# Fitting a minibinder to a SipL SPOCS domain

Let's begin with the surface the binder covers. It is made mostly of β-strands, where aliphatic and aromatic side chains lie among polar and charged ones, and some backbone groups are open to hydrogen bonding. It belongs to our target, a SipL SPOCS domain-containing protein from Thermoanaerobacteraceae.

Here is the target sequence, which may be one domain of the protein: MPYYQVDEVVGIGSTQILLVRDITFAVPVYEVIEELFTVNITDCHVCTDKVIFNGAVEKNIVYKTPPGVTGEGTIAYHKEDFTFSGFVTVPGAKPGDKCQIEKAEVGDCRFLIPATPPPYISAKQKFIVDIAIKVIRTLEQPTI

And here is our starting design, an 84-residue minibinder: GYDPDGNGLFEAKSIIDVYDHLADSYLFMIRKAKYPINIRNTVKVIEKLGAVFRRHFPDYPEAERKRFYAKLEEYMQKGEEKLQ

Here is the predicted structure of the unmutated complex.
């Protein structure tokens, strides 16, 4: 091998994306137990001074149903999968540089706003996805 | 169940069936994950799933609780192994 590779950090950029979802529950909600979010980045591409990206949120809301709803249990969940896109500014980034995802998660500032008091079938949910992306430039160095 | 709109209900027959199904779904996400951050985030969600169950159902039958917690520990370990 006449060359080896060395990575240089060009910079890190971050952004916050507000997402608002209207939810219709198939079974009425008596009490929400937990909101579980998973953020998955599907790709990122480096442009001049920017990184563009696509991701997906997988959201599960675990909740108690009213007494007498069908089935053995009084627990249900609502699943929603959806995509999002965005960019971060990274000064000095250039096409050909590599992107590395440093953060992709839903933060603590989130709300579930029911349309009515329990039991309800509708709610509005607001949450923020925090994204941080590092840009890396690979340099080739000659051996010897 | 299938959800043609990406929203809906997975019908469960018992409380722990909901949690078992969610745990399996998260392991599947770990297996499919392309980026290390996706694995790390999913491991965190599995940990949270266990914490939520402990908080809300501390008196659930002991055999089922022990099985479920062992399953979650196994799934988190598989995630860590994929991260190295």
């Amino acid at each position: 091998m006449p060359y080896y590779q060395v990575d240089e950090v060009v910079g890190i950029g971050s952004t916050q994306i507000l997402l608002v979802r209207d939810i219709t529950f198939a079974v009425p909600v008596y009490e929400v137990i937990e909101e579980l979010f998973t953020v998955n980045i599907t790709d990122c591409h480096v442009c001049t001074d920017k990184v563009i990206f696509n991701g997906a949120v997988e959201k599960n809301i675990v909740y108690k149903t009213p007494p007498g709803v069908t089935g053995e249990g009084t627990i249900a969940y609502h699943k929603e999968d959806f995509t999002f896109s965005g960019f971060v500014t990274v000064p000095g980034a250039k096409p050909g540089d590599k992107c590395q995802i440093e953060k992709a998660e839903v933060g603590d500032c989130r709300f579930l706003i029911p349309a009515t008091p329990p039991p309800y079938i509708s709610a509005k949910q607001k949450f923020i996805v925090d994204i941080a992306i590092k840009v890396i430039r690979t340099l080739e160095q000659p051996t010897i | 169940g299938y959800d043609p709109d990406g929203n809906g209900l997975f019908e469960a027959k018992s409380i722990i069936d909901v949690y078992d199904h969610l745990a399996d779904s998260y392991l599947f996400m770990i297996r499919k994950a392309k980026y290390p951050i996706n694995i790390r985030n999913t491991v965190k969600v599995i940990e949270k799933l266990g914490a939520v169950f402990r908080r809300h159902f501390p008196d659930y039958p002991e055999a089922e609780r022990k099985r479920f917690y062992a399953k979650l520990e196994e799934y988190m370990q598989k995630g860590e192994e994929k991260l190295q």

Every structure and binding effect here is computed, and none is measured. Each round puts a mutation into the binder and compares the variant with the running best, which at first is the starting design.

## 1. p.Asn41His

Binder Asn41, in the second helix, hydrogen-bonds to the backbone of target Ala104. Here is the call for p.Asn41His: predicted binding is down.

Histidine keeps that bond and adds packing against target Glu105, while contacts appear elsewhere too. None of this explains the loss. We keep asparagine.

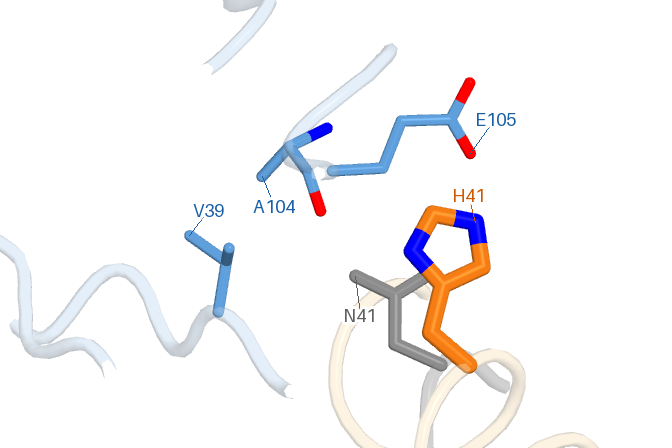
Here is p.Asn41His, with the old side chain in gray, the new one in orange, and target Val39, Ala104 and Glu105 in blue. Dashes in these pictures mark polar contacts in a single prediction; the text goes by what most predictions agree on, which may be fewer bonds.

## 2. p.Phe10Leu

On the binder's strand, Phe10 has no steady contact with the target. Consider p.Phe10Leu, which is predicted to leave binding about where it is.

Leucine finds no lasting partner either, suggesting that the ring contributes little in this setting. The running best stays.

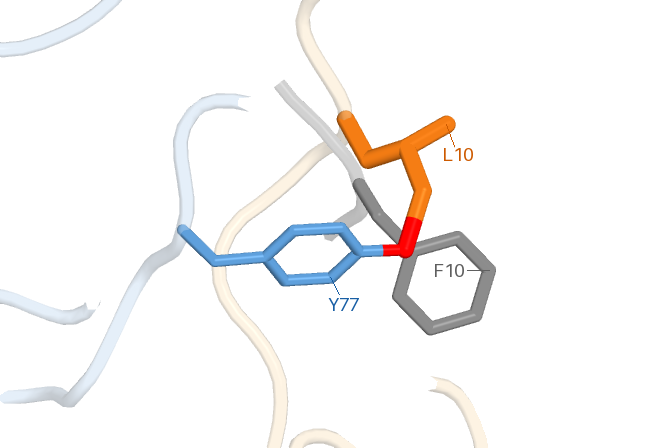
We see p.Phe10Leu with target Tyr77.

## 3. p.Tyr35Lys

Tyr35, in the loop between the binder's helices, rests against target Ile41 and Asp43. Under p.Tyr35Lys, interaction with the target is expected to be strongly disfavoured.

The variant cannot be placed on the target with confidence. You might imagine lysine pairing with the aspartate, but the ring's broad packing surface probably matters more. We keep tyrosine.

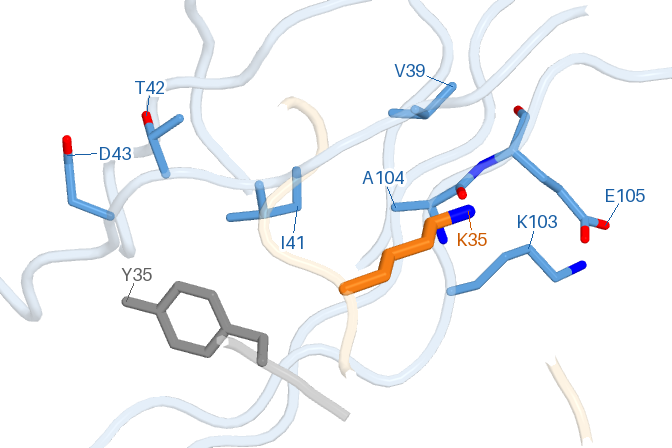
The p.Tyr35Lys variant is laid onto the earlier design's pose, beside target Ile41, Thr42 and Asp43.

## 4. p.Val18Lys

In the binder's first helix, Val18 nestles against target Ile75 and Tyr77. For p.Val18Lys, predicted affinity is flagged as sharply down.

No reliable bound arrangement emerges. A long, charged side chain likely pays heavily for shedding water against this hydrophobic patch, and valine stays.

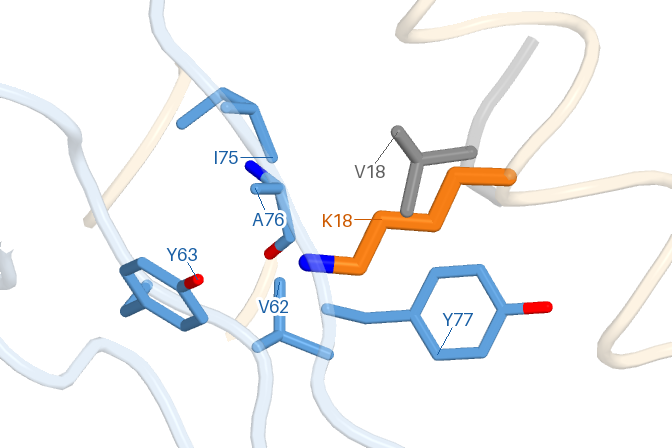
The p.Val18Lys variant is overlaid on the earlier pose, with target Ile75, Ala76 and Tyr77.

## 5. p.Gly8Glu

Gly8 lies in a binder loop and has no persistent target contact. The predicted outcome for p.Gly8Glu is essentially no change in affinity.

Yet glutamate packs against target Lys79, forming a salt bridge and a backbone-to-backbone hydrogen bond with it. Perhaps the costs of losing water and ordering the loop cancel the benefit. The mutation is not carried forward.

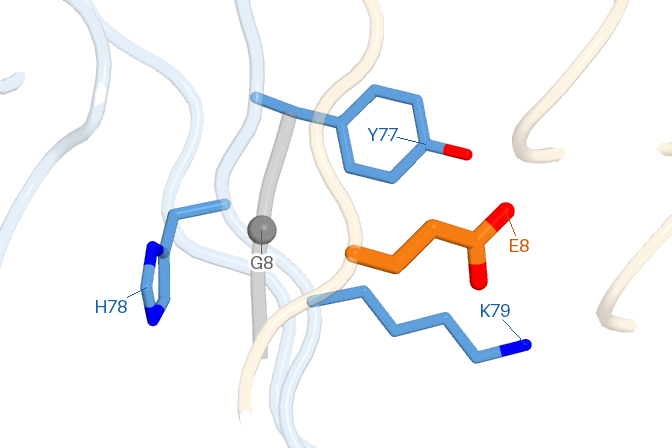
This is p.Gly8Glu with target Tyr77, His78 and Lys79.

## 6. p.Arg55Ile

Arg55, in the binder's second helix, makes a salt bridge with target Glu34. Applied to this binder, p.Arg55Ile is predicted to be roughly neutral for binding.

Isoleucine holds no steady contact, while binder Phe10 and Glu11 engage target Tyr77 and Ala76, respectively. The bridge may be worth little, or those gains may offset its loss. We continue with arginine.

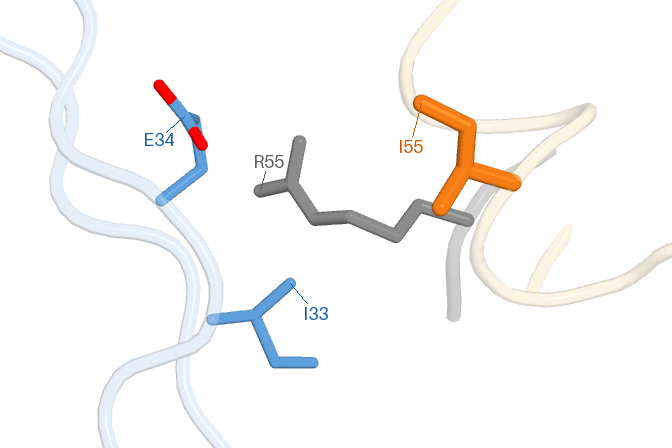
Target Ile33 and Glu34 accompany p.Arg55Ile.

## 7. p.Leu49Phe

In the same helix, binder Leu49 only grazes target Leu36. The call for p.Leu49Phe is that predicted binding is far down.

The variant's position on the target is uncertain. The larger, rigid ring may crowd the interface or disturb the binder's own packing, so light contact need not mean spare room. Leucine stays.

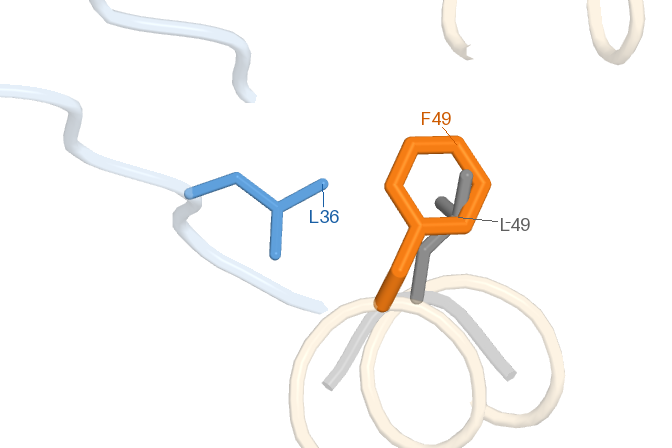
The p.Leu49Phe variant is placed on the earlier pose, next to target Leu36.

## 8. p.Tyr26Ile

From the first helix, binder Tyr26 hydrogen-bonds to target Asn60. Take p.Tyr26Ile, which worsens modelled binding.

Isoleucine merely brushes target Thr38. It lacks tyrosine's reach and hydroxyl, and new packing elsewhere, including binder Met29 against target Asn40, apparently cannot replace the lost bond. We retain tyrosine.

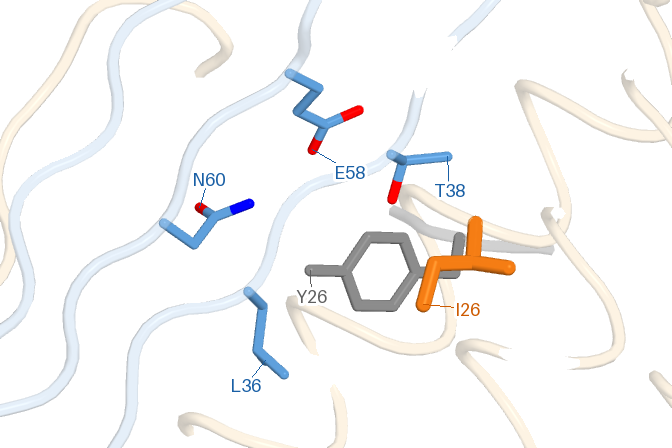
Here p.Tyr26Ile appears with target Leu36, Thr38, Glu58 and Asn60.

## 9. p.Leu22His

One helical turn back, binder Leu22 sits against target Asn60 and Tyr77. With p.Leu22His, the interaction is predicted to be heavily disfavoured.

We have no dependable complex to inspect. A plausible reading is that this spot suits a nonpolar side chain, and histidine's ring nitrogens would go unsatisfied. The running best is unchanged.

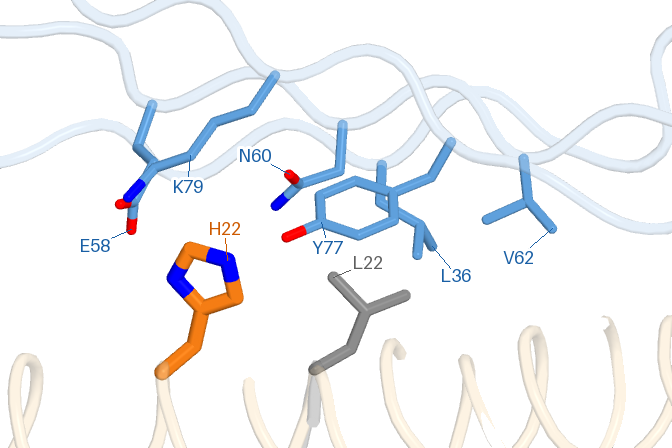
The p.Leu22His variant is superimposed on the earlier pose, with target Asn60, Val62 and Tyr77.

## 10. p.Lys48Ala

Lys48, in the binder's second helix, lies against target Glu34 and Leu36 and forms a salt bridge with the glutamate. It is also near the like charge of target Arg110. For p.Lys48Ala, the computed affinity flag points steeply down.

No trustworthy binding geometry results. Alanine would relieve any repulsion, but losing the packing and salt bridge together presumably costs more. We keep lysine.

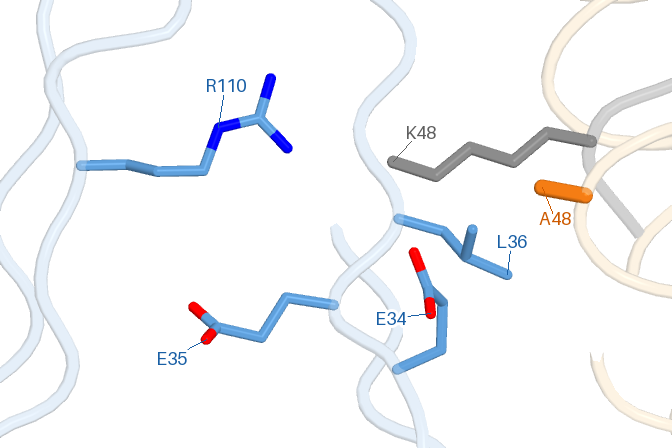
We see p.Lys48Ala with target Glu34, Leu36 and Arg110.

## 11. p.Tyr35Met

We return to binder Tyr35, the loop residue lying on target Ile41 and Asp43. For p.Tyr35Met, the predicted outcome is a large loss of affinity.

This variant also lacks a convincing placement. With both methionine and lysine faring badly, the site seems to want tyrosine's flat shape, which a flexible chain cannot supply even when hydrophobic. Tyrosine remains.

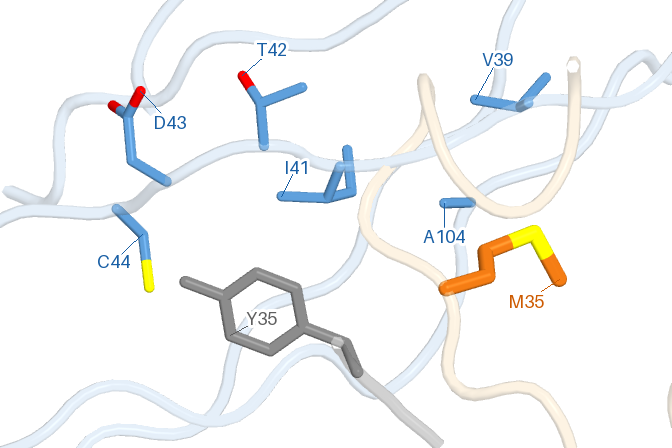
The p.Tyr35Met variant is set on the earlier pose, alongside target Ile41, Asp43 and Cys44.

## 12. p.Tyr19Asn

Binder Tyr19, in the first helix, leans on target Val62. In this binder, p.Tyr19Asn is predicted to be highly detrimental to binding.

The complex is too uncertain to read contacts from. Short, polar asparagine probably cannot cover the valine as tyrosine does, and we leave the mutation behind.

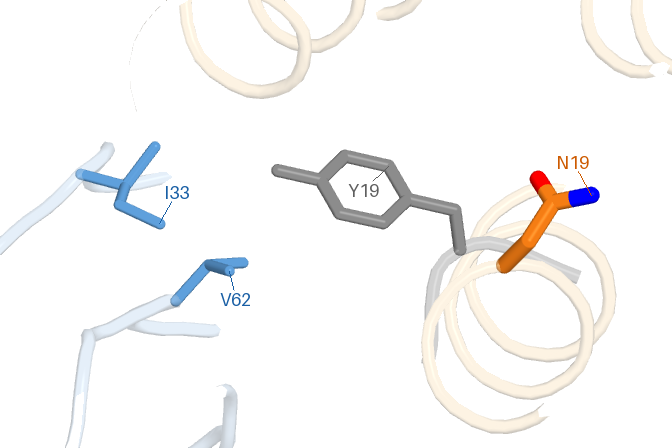
The p.Tyr19Asn variant is mapped onto the earlier pose, with target Ile33 and Val62.

## 13. p.His56Val

At the end of the binder's second helix, His56 touches target Ile33. Here is the call on p.His56Val: expected binding falls a long way.

The variant has no well-defined seat on the target. Valine is shorter and β-branched, so it may miss the isoleucine or unsettle the helix end. Histidine stays.

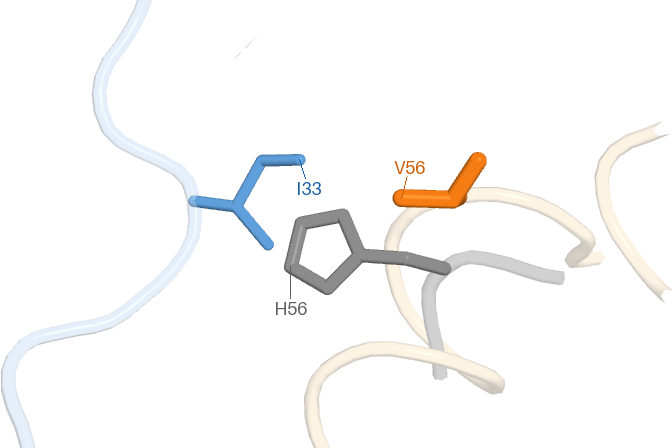
This view shows p.His56Val and target Ile33.

## 14. p.Asn7Gly

Asn7, in the loop before the binder's strand, makes only glancing contact with target His78. Consider p.Asn7Gly, which leaves computed binding much the same.

Glycine forms a backbone-to-backbone hydrogen bond with target Lys79. Its flexibility may permit that bond while making the loop costlier to hold still. We stay with the starting design.

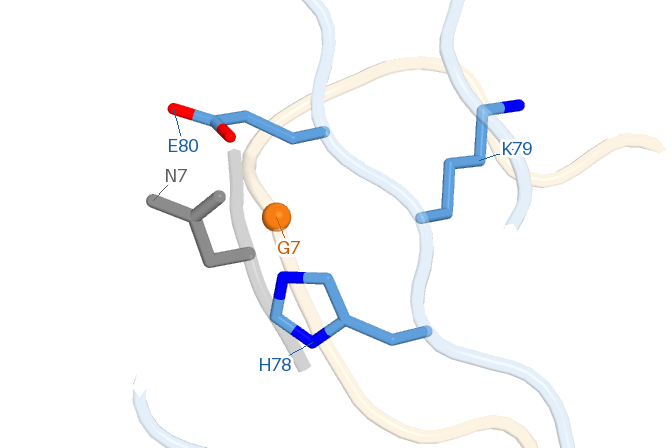
Here is p.Asn7Gly beside target His78, Lys79 and Glu80.

## 15. p.Tyr19His

Back in the first helix, binder Tyr19 covers target Val62. Under p.Tyr19His, the modelled interaction is strongly disfavoured.

As with asparagine, no reliable complex emerges. Histidine is aromatic, but smaller and more polar than tyrosine, so both results suggest a need for ample nonpolar surface. We keep tyrosine.

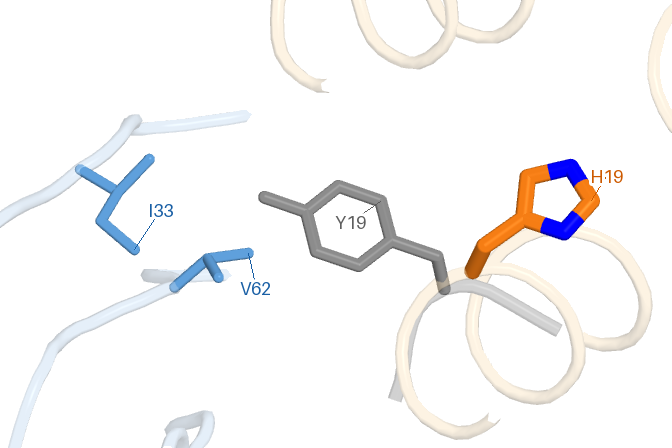
Target Ile33 and Val62 are drawn with p.Tyr19His.

## 16. p.Leu9Phe

Leu9, on the binder's strand, has no stable contact with the target. For p.Leu9Phe, predicted affinity is flagged as up, and this variant becomes the running best.

Phenylalanine settles against target Ala26, Val27 and Ala76. Binder Asp3 and Gly6 gain backbone hydrogen bonds to target Lys79, and binder Phe10 pairs its backbone with target Tyr77, although binder Phe57 loses touch with target Ile75. The ring likely reaches a hydrophobic patch that leucine misses. That seems a better explanation than the Phe10 bond, which also appears in rounds 1 and 6 without a net benefit.

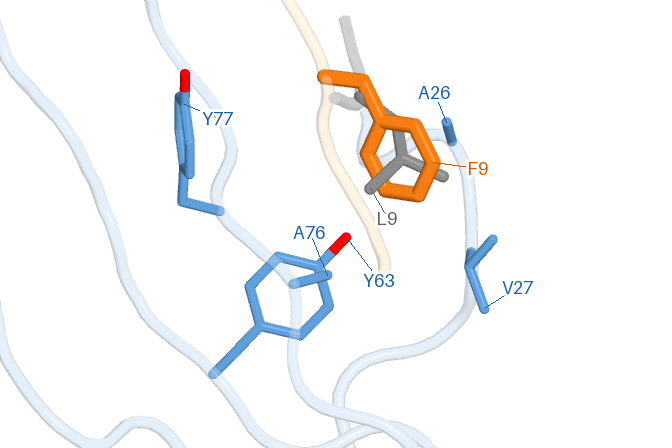
We see p.Leu9Phe with target Ala26, Val27 and Ala76.

## 17. p.Val52Ser

Our binder now carries Phe9, and in its second helix Val52 rests against target Glu34. The predicted outcome for p.Val52Ser is a gain of affinity, so we carry it forward too.

Serine keeps the packing and adds a hydrogen bond to that glutamate, whose carboxylate plausibly prefers a hydroxyl to a methyl group. The neighbours also shift: binder Val45 gains contact with target Leu36, while binder Lys48 loses both its packing on that leucine and its salt bridge to target Glu34.

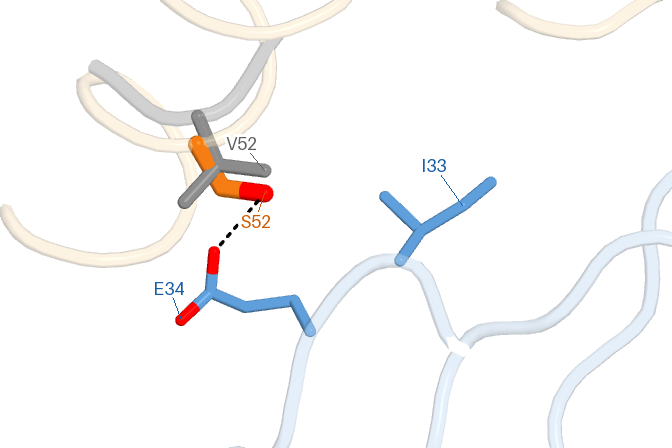
This is p.Val52Ser with target Ile33 and Glu34.

## 18. p.Ile15Pro

Near the start of the binder's first helix, Ile15 lies against target Ile75. Applied to the binder carrying Phe9 and Ser52, p.Ile15Pro is predicted to be greatly beneficial for binding, and it becomes the running best.

Proline keeps the contact with target Ile75, and binder Val18 regains the packing against target Tyr77 seen in the starting design. Proline often disrupts the middle of a helix but can suit its first turn. It may preorganize the backbone here, since the contacts alone hardly explain so large a gain.

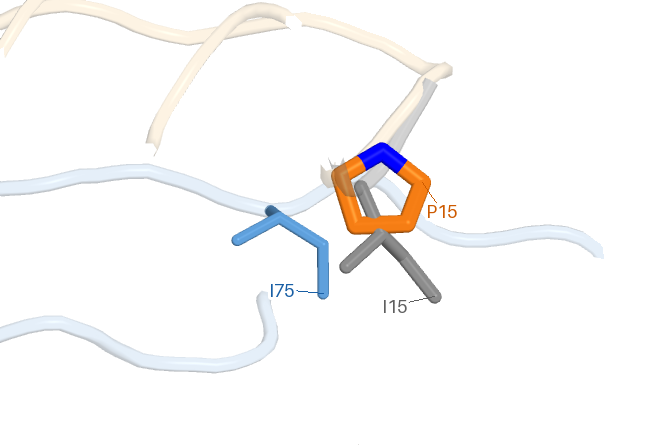
Here p.Ile15Pro is shown with target Ile75.

## What this target wants from a binder

The overall best is p.Leu9Phe/p.Ile15Pro/p.Val52Ser, which is predicted to bind far better than the starting design and has a confidently modelled interface.

Here is its sequence: GYDPDGNGFFEAKSPIDVYDHLADSYLFMIRKAKYPINIRNTVKVIEKLGASFRRHFPDYPEAERKRFYAKLEEYMQKGEEKLQ

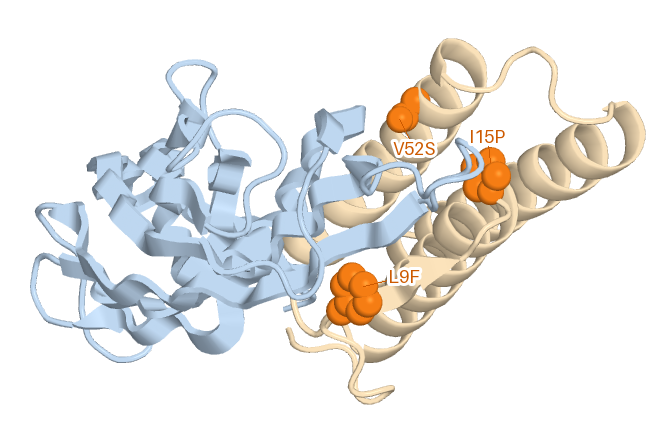
The whole final complex shows the target in pale blue and the binder in pale orange, with side chains that differ from the start as orange spheres.

Along the binder's strand, the predictions favour a large hydrophobic ring at position 9, facing target Ala26, Val27 and Ala76. Beside it, the backbones of binder Phe10 and Ala12 pair with target Tyr77 and Ile75.

In the binder's first helix, they favour proline at 15 and nonpolar side chains at 18 and 22, over the patch around target Ile75 and Tyr77. They prefer tyrosine at binder position 19 to cover target Val62, at 26 to hydrogen-bond with target Asn60, and at loop position 35 to lie against target Ile41 and Asp43.

In the binder's second helix, they favour Asn41 against the target's backbone, Leu49 over a bulkier ring, a small hydrogen-bond donor at 52 facing target Glu34, and His56 against target Ile33. Binder Lys48 matters in the starting design, but its contacts fade once Ser52 arrives, so its final role is uncertain.

Finally, the predictions argue against putting charged or small polar side chains on the hydrophobic patches, and against trading the interface tyrosines for aliphatic chains. They also give little reason to chase contacts for their own sake: new polar bonds from binder positions 7 and 8 leave expected binding about the same.